User: A thiamine-binding protein domain-containing protein offers a site where a helix lies beside a strand, mixing charged, aromatic and aliphatic side chains. How can a nanobody cover that surface while compensating polar groups for the water they lose?

Target: MPIAELTVVPLGTKETSLSKYVADCHQILKEQDKVEYQLTPMGTVLEGDLEDIFAITQKMHEVPFENGALRVTTSLKIDDRRDKKGSMKQKLDSVESKLK

Starting nanobody: QVQLQESGGGLVQAGGSLRLSCAASGNTDIISANGWYRQAPGKEREFVASIRYAGRTKYADSVKGRFTISRDNAKNTVYLQMNSLKPEDTAVYYCAVRDVYTWRRGESFNYWGQGTQVTVSS

Modelled complex:
Amino acid sequence: MPIAELTVVPLGTKETSLSKYVADCHQILKEQDKVEYQLTPMGTVLEGDLEDIFAITQKMHEVPFENGALRVTTSLKIDDRRDKKGSMKQKLDSVESKLK
Amino acid sequence: QVQLQESGGGLVQAGGSLRLSCAASGNTDIISANGWYRQAPGKEREFVASIRYAGRTKYADSVKGRFTISRDNAKNTVYLQMNSLKPEDTAVYYCAVRDVYTWRRGESFNYWGQGTQVTVSS
Repeated sequence: MPIAELTVVPLGTKETSLSKYVADCHQILKEQDKVEYQLTPMGTVLEGDLEDIFAITQKMHEVPFENGALRVTTSLKIDDRRDKKGSMKQKLDSVESKLK
Repeated sequence: QVQLQESGGGLVQAGGSLRLSCAASGNTDIISANGWYRQAPGKEREFVASIRYAGRTKYADSVKGRFTISRDNAKNTVYLQMNSLKPEDTAVYYCAVRDVYTWRRGESFNYWGQGTQVTVSS
């Protein structure tokens, strides 16, 4: 399952209140169940299918513009492991499923 | 920063019903999921039910079909409707909240209520 680190940074804004930006980000993330998430002080950690990660990233990118920013820098780092050694839990779950 | 207050516990005969409520206050914007757990004397705290903000619910097998979790977003209140109660449902029931800062893999709830006693007599 892909894991990503998302950072959305409004640039050139003098907004003194970041509370609405943070609240809108909370709302976007908690209104969906396709992507698991954790907000951190430095960004957002996401886990889900690659297509869903890109979709939520686009929504998060728009939040600063909706709150008056005119320039946004967004960084998305994706760790997408597809090797067959990647998950001990996944191997154990697969074996147990086949033995039942 | 989130405070939780349970209500609705009490004594009820087997086969009866109770509705628990959990009112949240404080910084409720960060709530991503609500849950109910219970702890019987001498046992570990166990999962009962959860509801995510978007509406997905989960139930422990022991309560599925008898208990219903619901959420009133306008009141920041979560409910547990408990029907067909059995003596083994006797426990202290705790409401819990997961915030947007908590990773789902831990299944951690990071705000807890004080608990409300439910006693089911035979």

Advisor: It needs complementary shape, charges and hydrogen bonds. Every structure and binding change here is a computational prediction, not an observation. Numbering is sequential along each chain, with no antibody scheme. Each design mutates the incumbent, the best binder so far.

User: The starting binder has no reliable pose to read contacts from. Could p.Ser32Asp/p.Arg105Gly/p.Ser108Asn tighten its hold?

Advisor: Yes, the predicted hold is far tighter, and this becomes the incumbent. In CDR1, Asp32 rests against target Tyr37 and hydrogen-bonds to it. In CDR3, Gly105 grazes target Glu36 and Asn108 makes no lasting contact. The new bond and reduced bulk may both help, but no mutation can be credited alone.

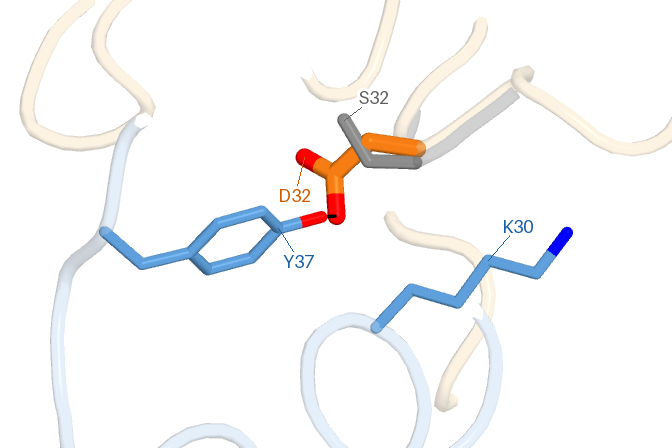
Binder p.Ser32Asp near target Lys30 and Tyr37, with the old side chain gray, the new one orange and target residues blue. Each close-up shows one of several predicted models, with close polar atoms joined by dashes; the description keeps to bonds found in a majority of the models.

User: Binder Asp32 bonds to target Tyr37, while CDR3's Tyr101 hydrogen-bonds to target His26 and Gln38 and lies against Leu39. Is p.Asp32Asn/p.Tyr101Phe a better binder?

Advisor: No, it is predicted to be far poorer, with no dependable pose. Both mutations preserve shape, suggesting that the lost charge, the lost hydroxyl or both matter.

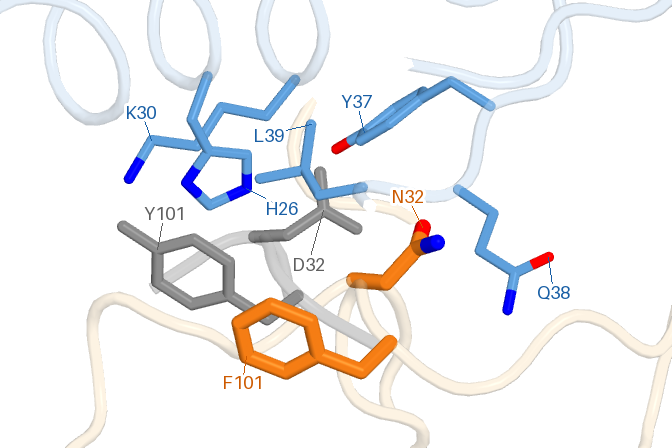
Binder p.Asp32Asn/p.Tyr101Phe with target His26, Tyr37 and Leu39.

User: CDR1's Asp29 bonds through its backbone to target Lys30, CDR2's Arg56 leans on target Asp33, and CDR3's Thr102 brushes target Tyr37 and Gln38. Is p.Asp29Leu/p.Arg56Lys/p.Thr102Gln stronger or weaker?

Advisor: Much weaker in the prediction. The binder's placement becomes uncertain, which these modest contacts do not readily explain.

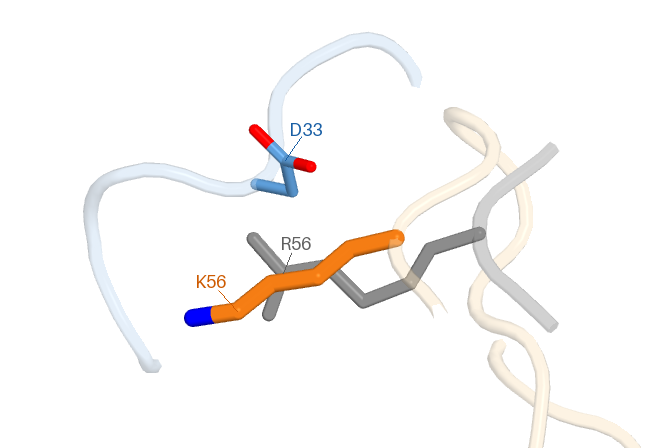
Binder p.Arg56Lys beside target Asp33.

User: CDR1's Thr28 grazes target Lys30, and binder Gly105 grazes target Glu36. CDR2's Tyr53 hydrogen-bonds to target Gln27 and covers Lys30 and Glu31. How does p.Thr28Met/p.Tyr53Val/p.Gly105Thr affect complex formation?

Advisor: It is predicted to be strongly disfavoured, and no clear pose emerges. Valine probably cannot span the helix as tyrosine does, though the other mutations may contribute.

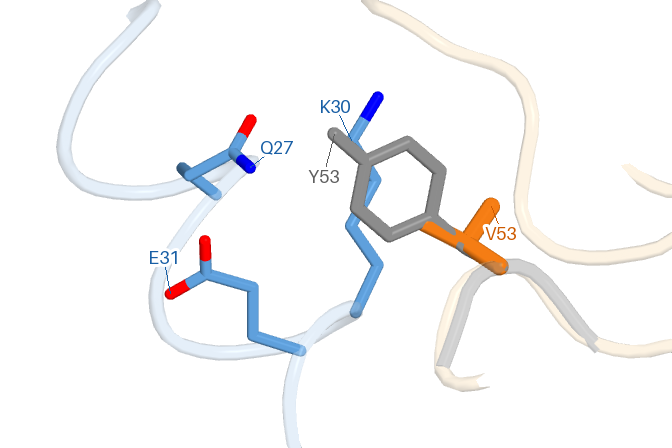
Binder p.Tyr53Val overlaid on the incumbent's pose, with target Gln27, Lys30 and Glu31.

User: CDR2's Arg52 forms salt bridges with target Asp33 and Glu36, and its neighbour Tyr53 covers the helix. CDR3's Val100 nestles among target His26, Tyr37 and Leu39, pairing backbones with Leu39. Rank p.Arg52Leu/p.Tyr53Trp/p.Val100Met against the incumbent.

Advisor: The incumbent is predicted to bind far more strongly, and the variant has no settled position. Leucine cannot form salt bridges, and the two enlarged side chains may fit poorly.

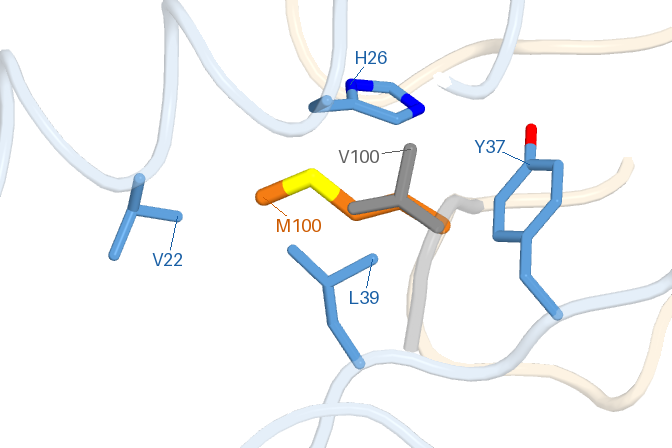
Binder p.Val100Met among target Val22, His26, Tyr37 and Leu39.

User: CDR3's Arg104 bridges to target Asp33 and Glu36 and bonds to the target backbone at Leu29, Lys30, Gln32, Val35 and Tyr37. Should p.Arg52Lys/p.Tyr53Ser/p.Arg104Val, which also changes CDR2's acid and helix partners, enter affinity maturation?

Advisor: No, it severely undermines predicted binding and leaves no trustworthy pose. Losing an aromatic ring and two guanidinium groups probably dismantles too much of the interface.

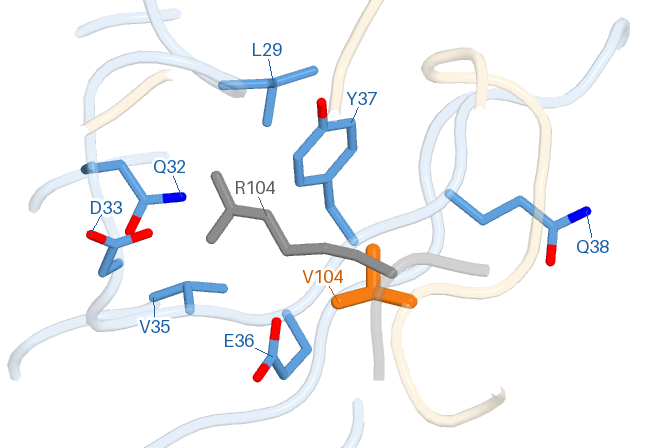
Binder p.Arg104Val overlaid on the incumbent's pose, with target Leu29, Asp33, Glu36 and Tyr37.

User: Binder Thr28 skims target Lys30, binder Tyr101 bonds to target His26, and binder Arg104 holds that polar network. Could p.Thr28Tyr/p.Tyr101Phe/p.Arg104Gly give a tighter hold?

Advisor: No, the modelled hold is far looser. Binder Tyr28 finds no steady partner, and binder Phe101 keeps target Gln38 and Leu39 but loses the His26 bond. Binder Gly104 only skims target Glu36 and Tyr37. The lost polar contacts likely outweigh a new salt bridge from binder Arg56 to target Glu36.

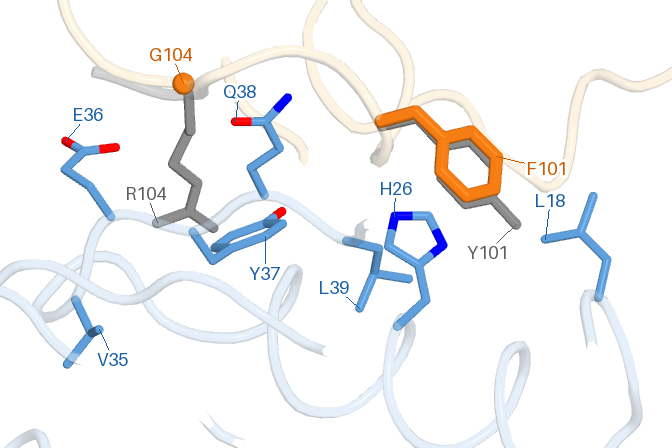
Binder p.Tyr101Phe/p.Arg104Gly with target His26, Glu36, Tyr37 and Leu39.

User: CDR1's Ile30 lightly touches target His26 and Lys30, while binder Arg104 engages the target's acids and backbone. Is p.Ile30Ser/p.Arg104Ser better than the incumbent?

Advisor: Yes, it is predicted to bind better, and both mutations carry forward. Binder Ser30 keeps the same light contacts. Binder Ser104 hydrogen-bonds to target Glu36 and sits against Tyr37, bonding to its backbone. Binder Arg56 leaves target Asp33 for a salt bridge with Glu36, while binder Asp32 and Tyr101 settle against target Lys30 and His26, respectively. A small polar residue at 104 may let its neighbours seat closer, though its effect is not isolated.

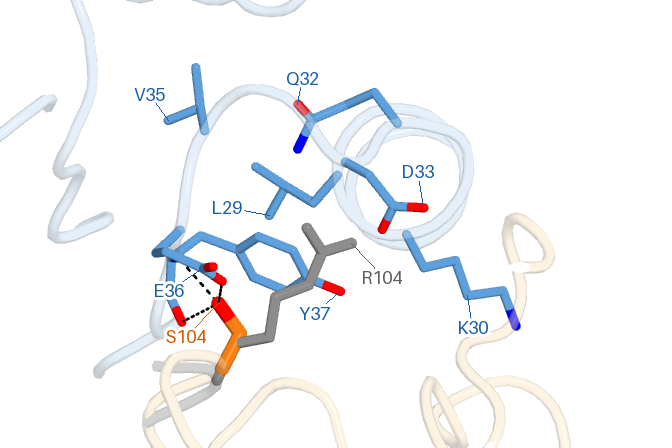
Binder p.Arg104Ser with target Lys30, Asp33, Glu36 and Tyr37.

User: CDR3's Trp103 spreads over target Glu36, Tyr37, Gln38, Val45, Glu47 and Met88, and binder Ser104 bonds to the strand. Stronger or weaker with p.Trp103Lys/p.Ser104Tyr?

Advisor: Far weaker, as computed, without a convincing pose. Lysine lacks the indole's broad face, and tyrosine may be too bulky and rigid at 104.

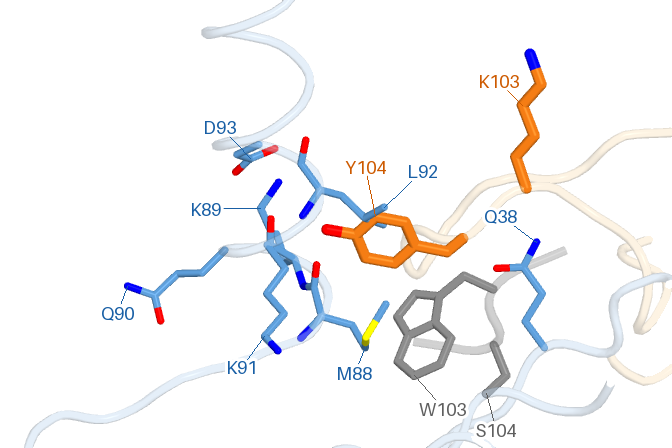
Binder p.Trp103Lys/p.Ser104Tyr overlaid on the incumbent's pose, with target Gln38 and Met88 through Asp93.

User: Binder Asp32 contacts target Lys30 and Tyr37, and binder Tyr101 lies over target His26 and Leu39. Predict complex formation with p.Asp32Ile/p.Tyr101Glu.

Advisor: It is expected to be heavily disfavoured, with the docking unresolved. Isoleucine's side chain cannot hydrogen-bond, and glutamate probably suits the leucine surface poorly.

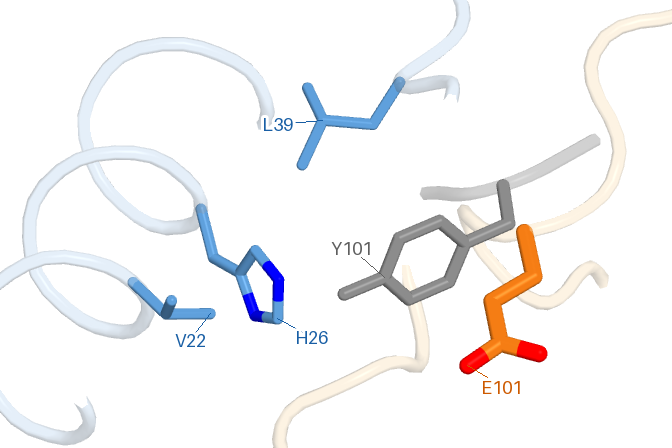
Binder p.Tyr101Glu overlaid on the incumbent's pose, with target Val22, His26 and Leu39.

User: Binder Thr28 and Gly105 brush target Lys30 and Glu36, respectively, and binder Ser104 bonds to target Glu36 and Tyr37. Which binds more strongly, p.Thr28Asp/p.Ser104Ile/p.Gly105Lys or the incumbent?

Advisor: The incumbent, by a wide predicted margin. The variant cannot be placed reliably, perhaps because it loses the serine hydroxyl and crowds the strand.

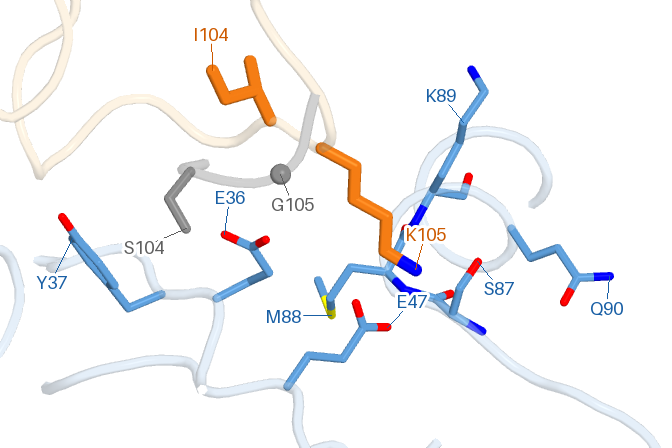
Binder p.Ser104Ile/p.Gly105Lys overlaid on the incumbent's pose, with target Glu36, Tyr37, Glu47 and Met88.

User: Binder Arg52 pairs with the target's acids, while binder Val100 and Trp103 press against its strand. Does p.Arg52His/p.Val100Tyr/p.Trp103Met belong in affinity maturation?

Advisor: No, predicted binding falls sharply and the pose is unclear. Histidine is short and mostly neutral, tyrosine may overfill valine's space, and methionine likely covers less than tryptophan.

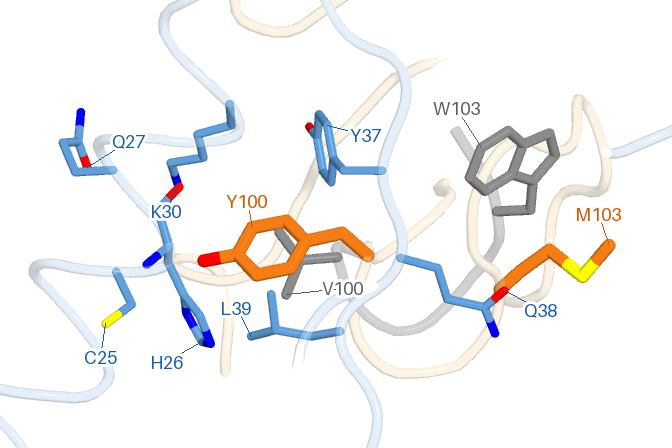
Binder p.Val100Tyr/p.Trp103Met overlaid on the incumbent's pose, with target His26, Tyr37, Gln38 and Leu39.

User: Binder Asp32 bonds to target Tyr37, which CDR3's Arg98 just reaches, and binder Tyr53 bonds to target Gln27. Could p.Asp32Ser/p.Tyr53Leu/p.Arg98Ile tighten the grip?

Advisor: No, the computed grip is much looser, with no definite arrangement. Both hydrogen bonds may be lost, and an effect on CDR3's shape is also possible.

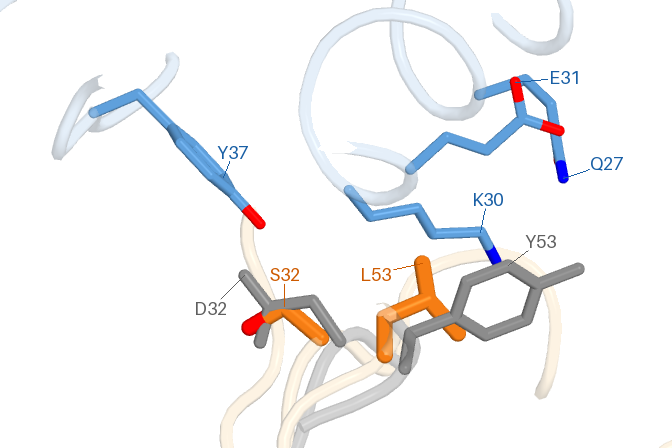
Binder p.Asp32Ser/p.Tyr53Leu overlaid on the incumbent's pose, with target Gln27, Lys30, Glu31 and Tyr37.

User: Binder Ser30 skims target His26 and Lys30, binder Arg52 bridges target Asp33 and Glu36, and binder Tyr101 covers target His26 and Leu39. Is p.Ser30Thr/p.Arg52Lys/p.Tyr101Val the better binder?

Advisor: No, it is modelled as far poorer. Binder Thr30 grazes only target His26, binder Lys52 bridges only to target Glu36, and binder Val101 retains just its backbone bond to target Gln38. Binder Ile31 also loses its backbone bond to target Lys30. Positive charge alone seems insufficient at 52, and valine appears too short at 101.

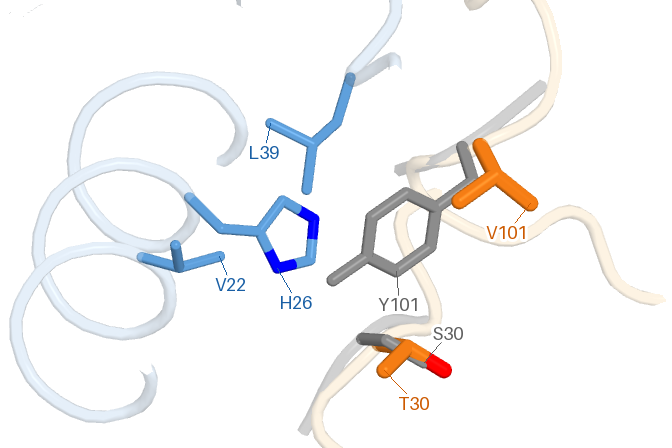
Binder p.Ser30Thr/p.Tyr101Val with target Val22, His26 and Leu39.

User: Binder Thr28 and Gly105 make glancing contacts, whereas binder Asp32 sits against target Lys30 and Tyr37. Is p.Thr28Asn/p.Asp32Phe/p.Gly105Ser stronger or weaker?

Advisor: Predicted binding is much weaker, with no credible pose. A phenyl ring probably fits badly where a small carboxylate accepts a hydrogen bond beside a lysine.

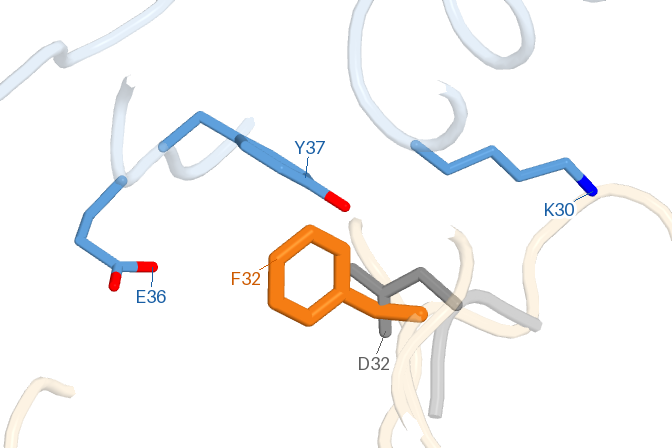
Binder p.Asp32Phe overlaid on the incumbent's pose, with target Lys30, Glu36 and Tyr37.

User: Binder Arg52 and Ser104 both engage target Glu36, and binder Thr102 brushes target Tyr37 and Gln38. What does p.Arg52Phe/p.Thr102Glu/p.Ser104Thr do to complex formation?

Advisor: The prediction strongly disfavours it and leaves the orientation uncertain. Removing a cation and adding an anion likely hurts near the target's acids, and threonine's branch may crowd the strand.

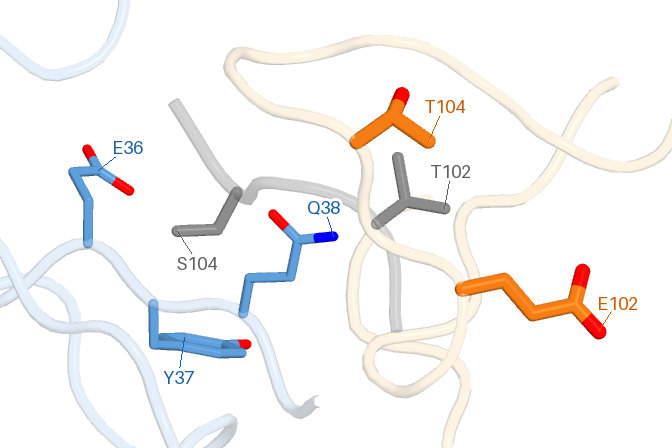
Binder p.Thr102Glu/p.Ser104Thr overlaid on the incumbent's pose, with target Glu36, Tyr37 and Gln38.

User: Binder Asp29 and Asp32 both meet target Lys30, and binder Gly105 skims target Glu36. How does p.Asp29Val/p.Asp32Leu/p.Gly105Asn rank?

Advisor: The incumbent is computed to bind far more strongly, and the variant lacks a dependable pose. Replacing two acids with hydrocarbons may spoil CDR1's match to that lysine.

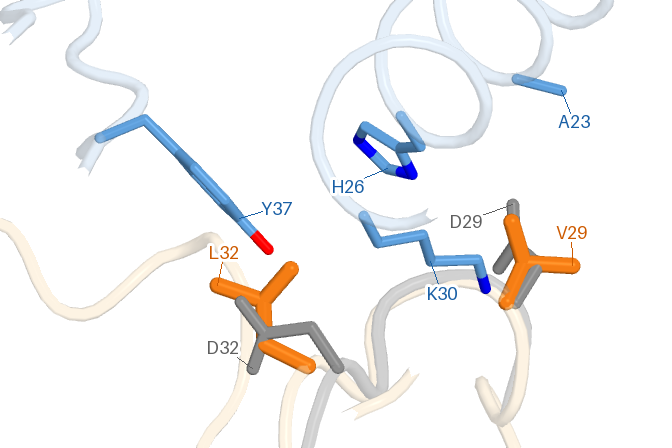
Binder p.Asp29Val/p.Asp32Leu overlaid on the incumbent's pose, with target Ala23, His26, Lys30 and Tyr37.

User: Binder Asp29 makes a backbone bond to target Lys30, while binder Thr102 and Gly105 hardly reach the strand. Should p.Asp29Ser/p.Thr102Lys/p.Gly105Tyr go into affinity maturation?

Advisor: No, it greatly weakens predicted binding, and no firm pose remains. The contacts offer little explanation, though the loop may need glycine's small size or flexibility at 105.

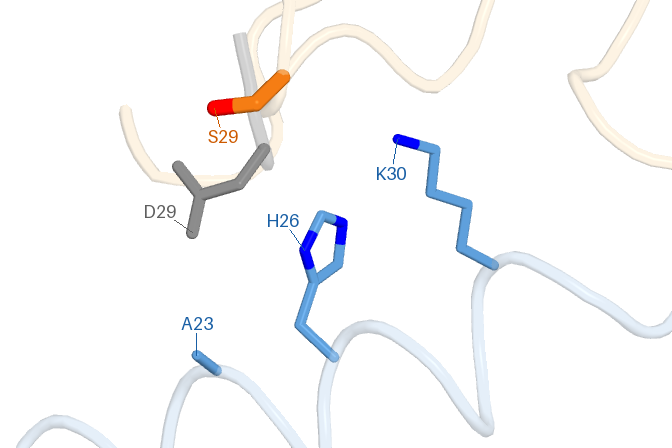
Binder p.Asp29Ser with target Ala23, His26 and Lys30.

User: Which design is best overall?

Advisor: The one carrying p.Ile30Ser/p.Ser32Asp/p.Arg104Ser/p.Arg105Gly/p.Ser108Asn. It is predicted to bind far better than the start, through a confidently modelled interface.

Final nanobody: QVQLQESGGGLVQAGGSLRLSCAASGNTDSIDANGWYRQAPGKEREFVASIRYAGRTKYADSVKGRFTISRDNAKNTVYLQMNSLKPEDTAVYYCAVRDVYTWSGGENFNYWGQGTQVTVSS

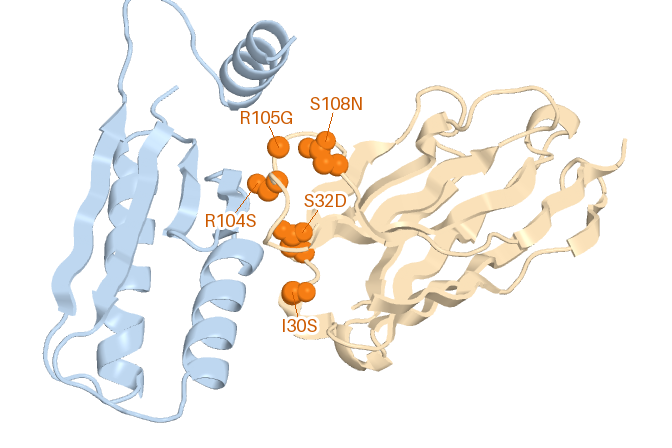
The final complex, with the target pale blue, the binder pale orange and side chains that differ from the start as orange spheres.

User: What does this target want from a binder?

Advisor: The predictions favour a CDR3 that pairs backbones with target Tyr37 and Leu39. On the binder, that loop uses compact, hydrophobic Val100, the ring and hydroxyl of Tyr101, broad aromatic Trp103, small polar Ser104 and flexible Gly105.

Around it, they favour binder Asp32 against target Lys30 and Tyr37, binder Tyr53 across the helix, and binder Arg52 and Arg56 facing the acidic patch of target Asp33 and Glu36. Binder Asp29 and Ile31 add backbone bonds to target Lys30.

They disfavour shrinking the aromatics, replacing binder Asp32 or Arg52, enlarging positions 100 or 105, and putting beta-branched or aromatic residues at 104. Because every design changes several residues together, each single-position preference remains an inference.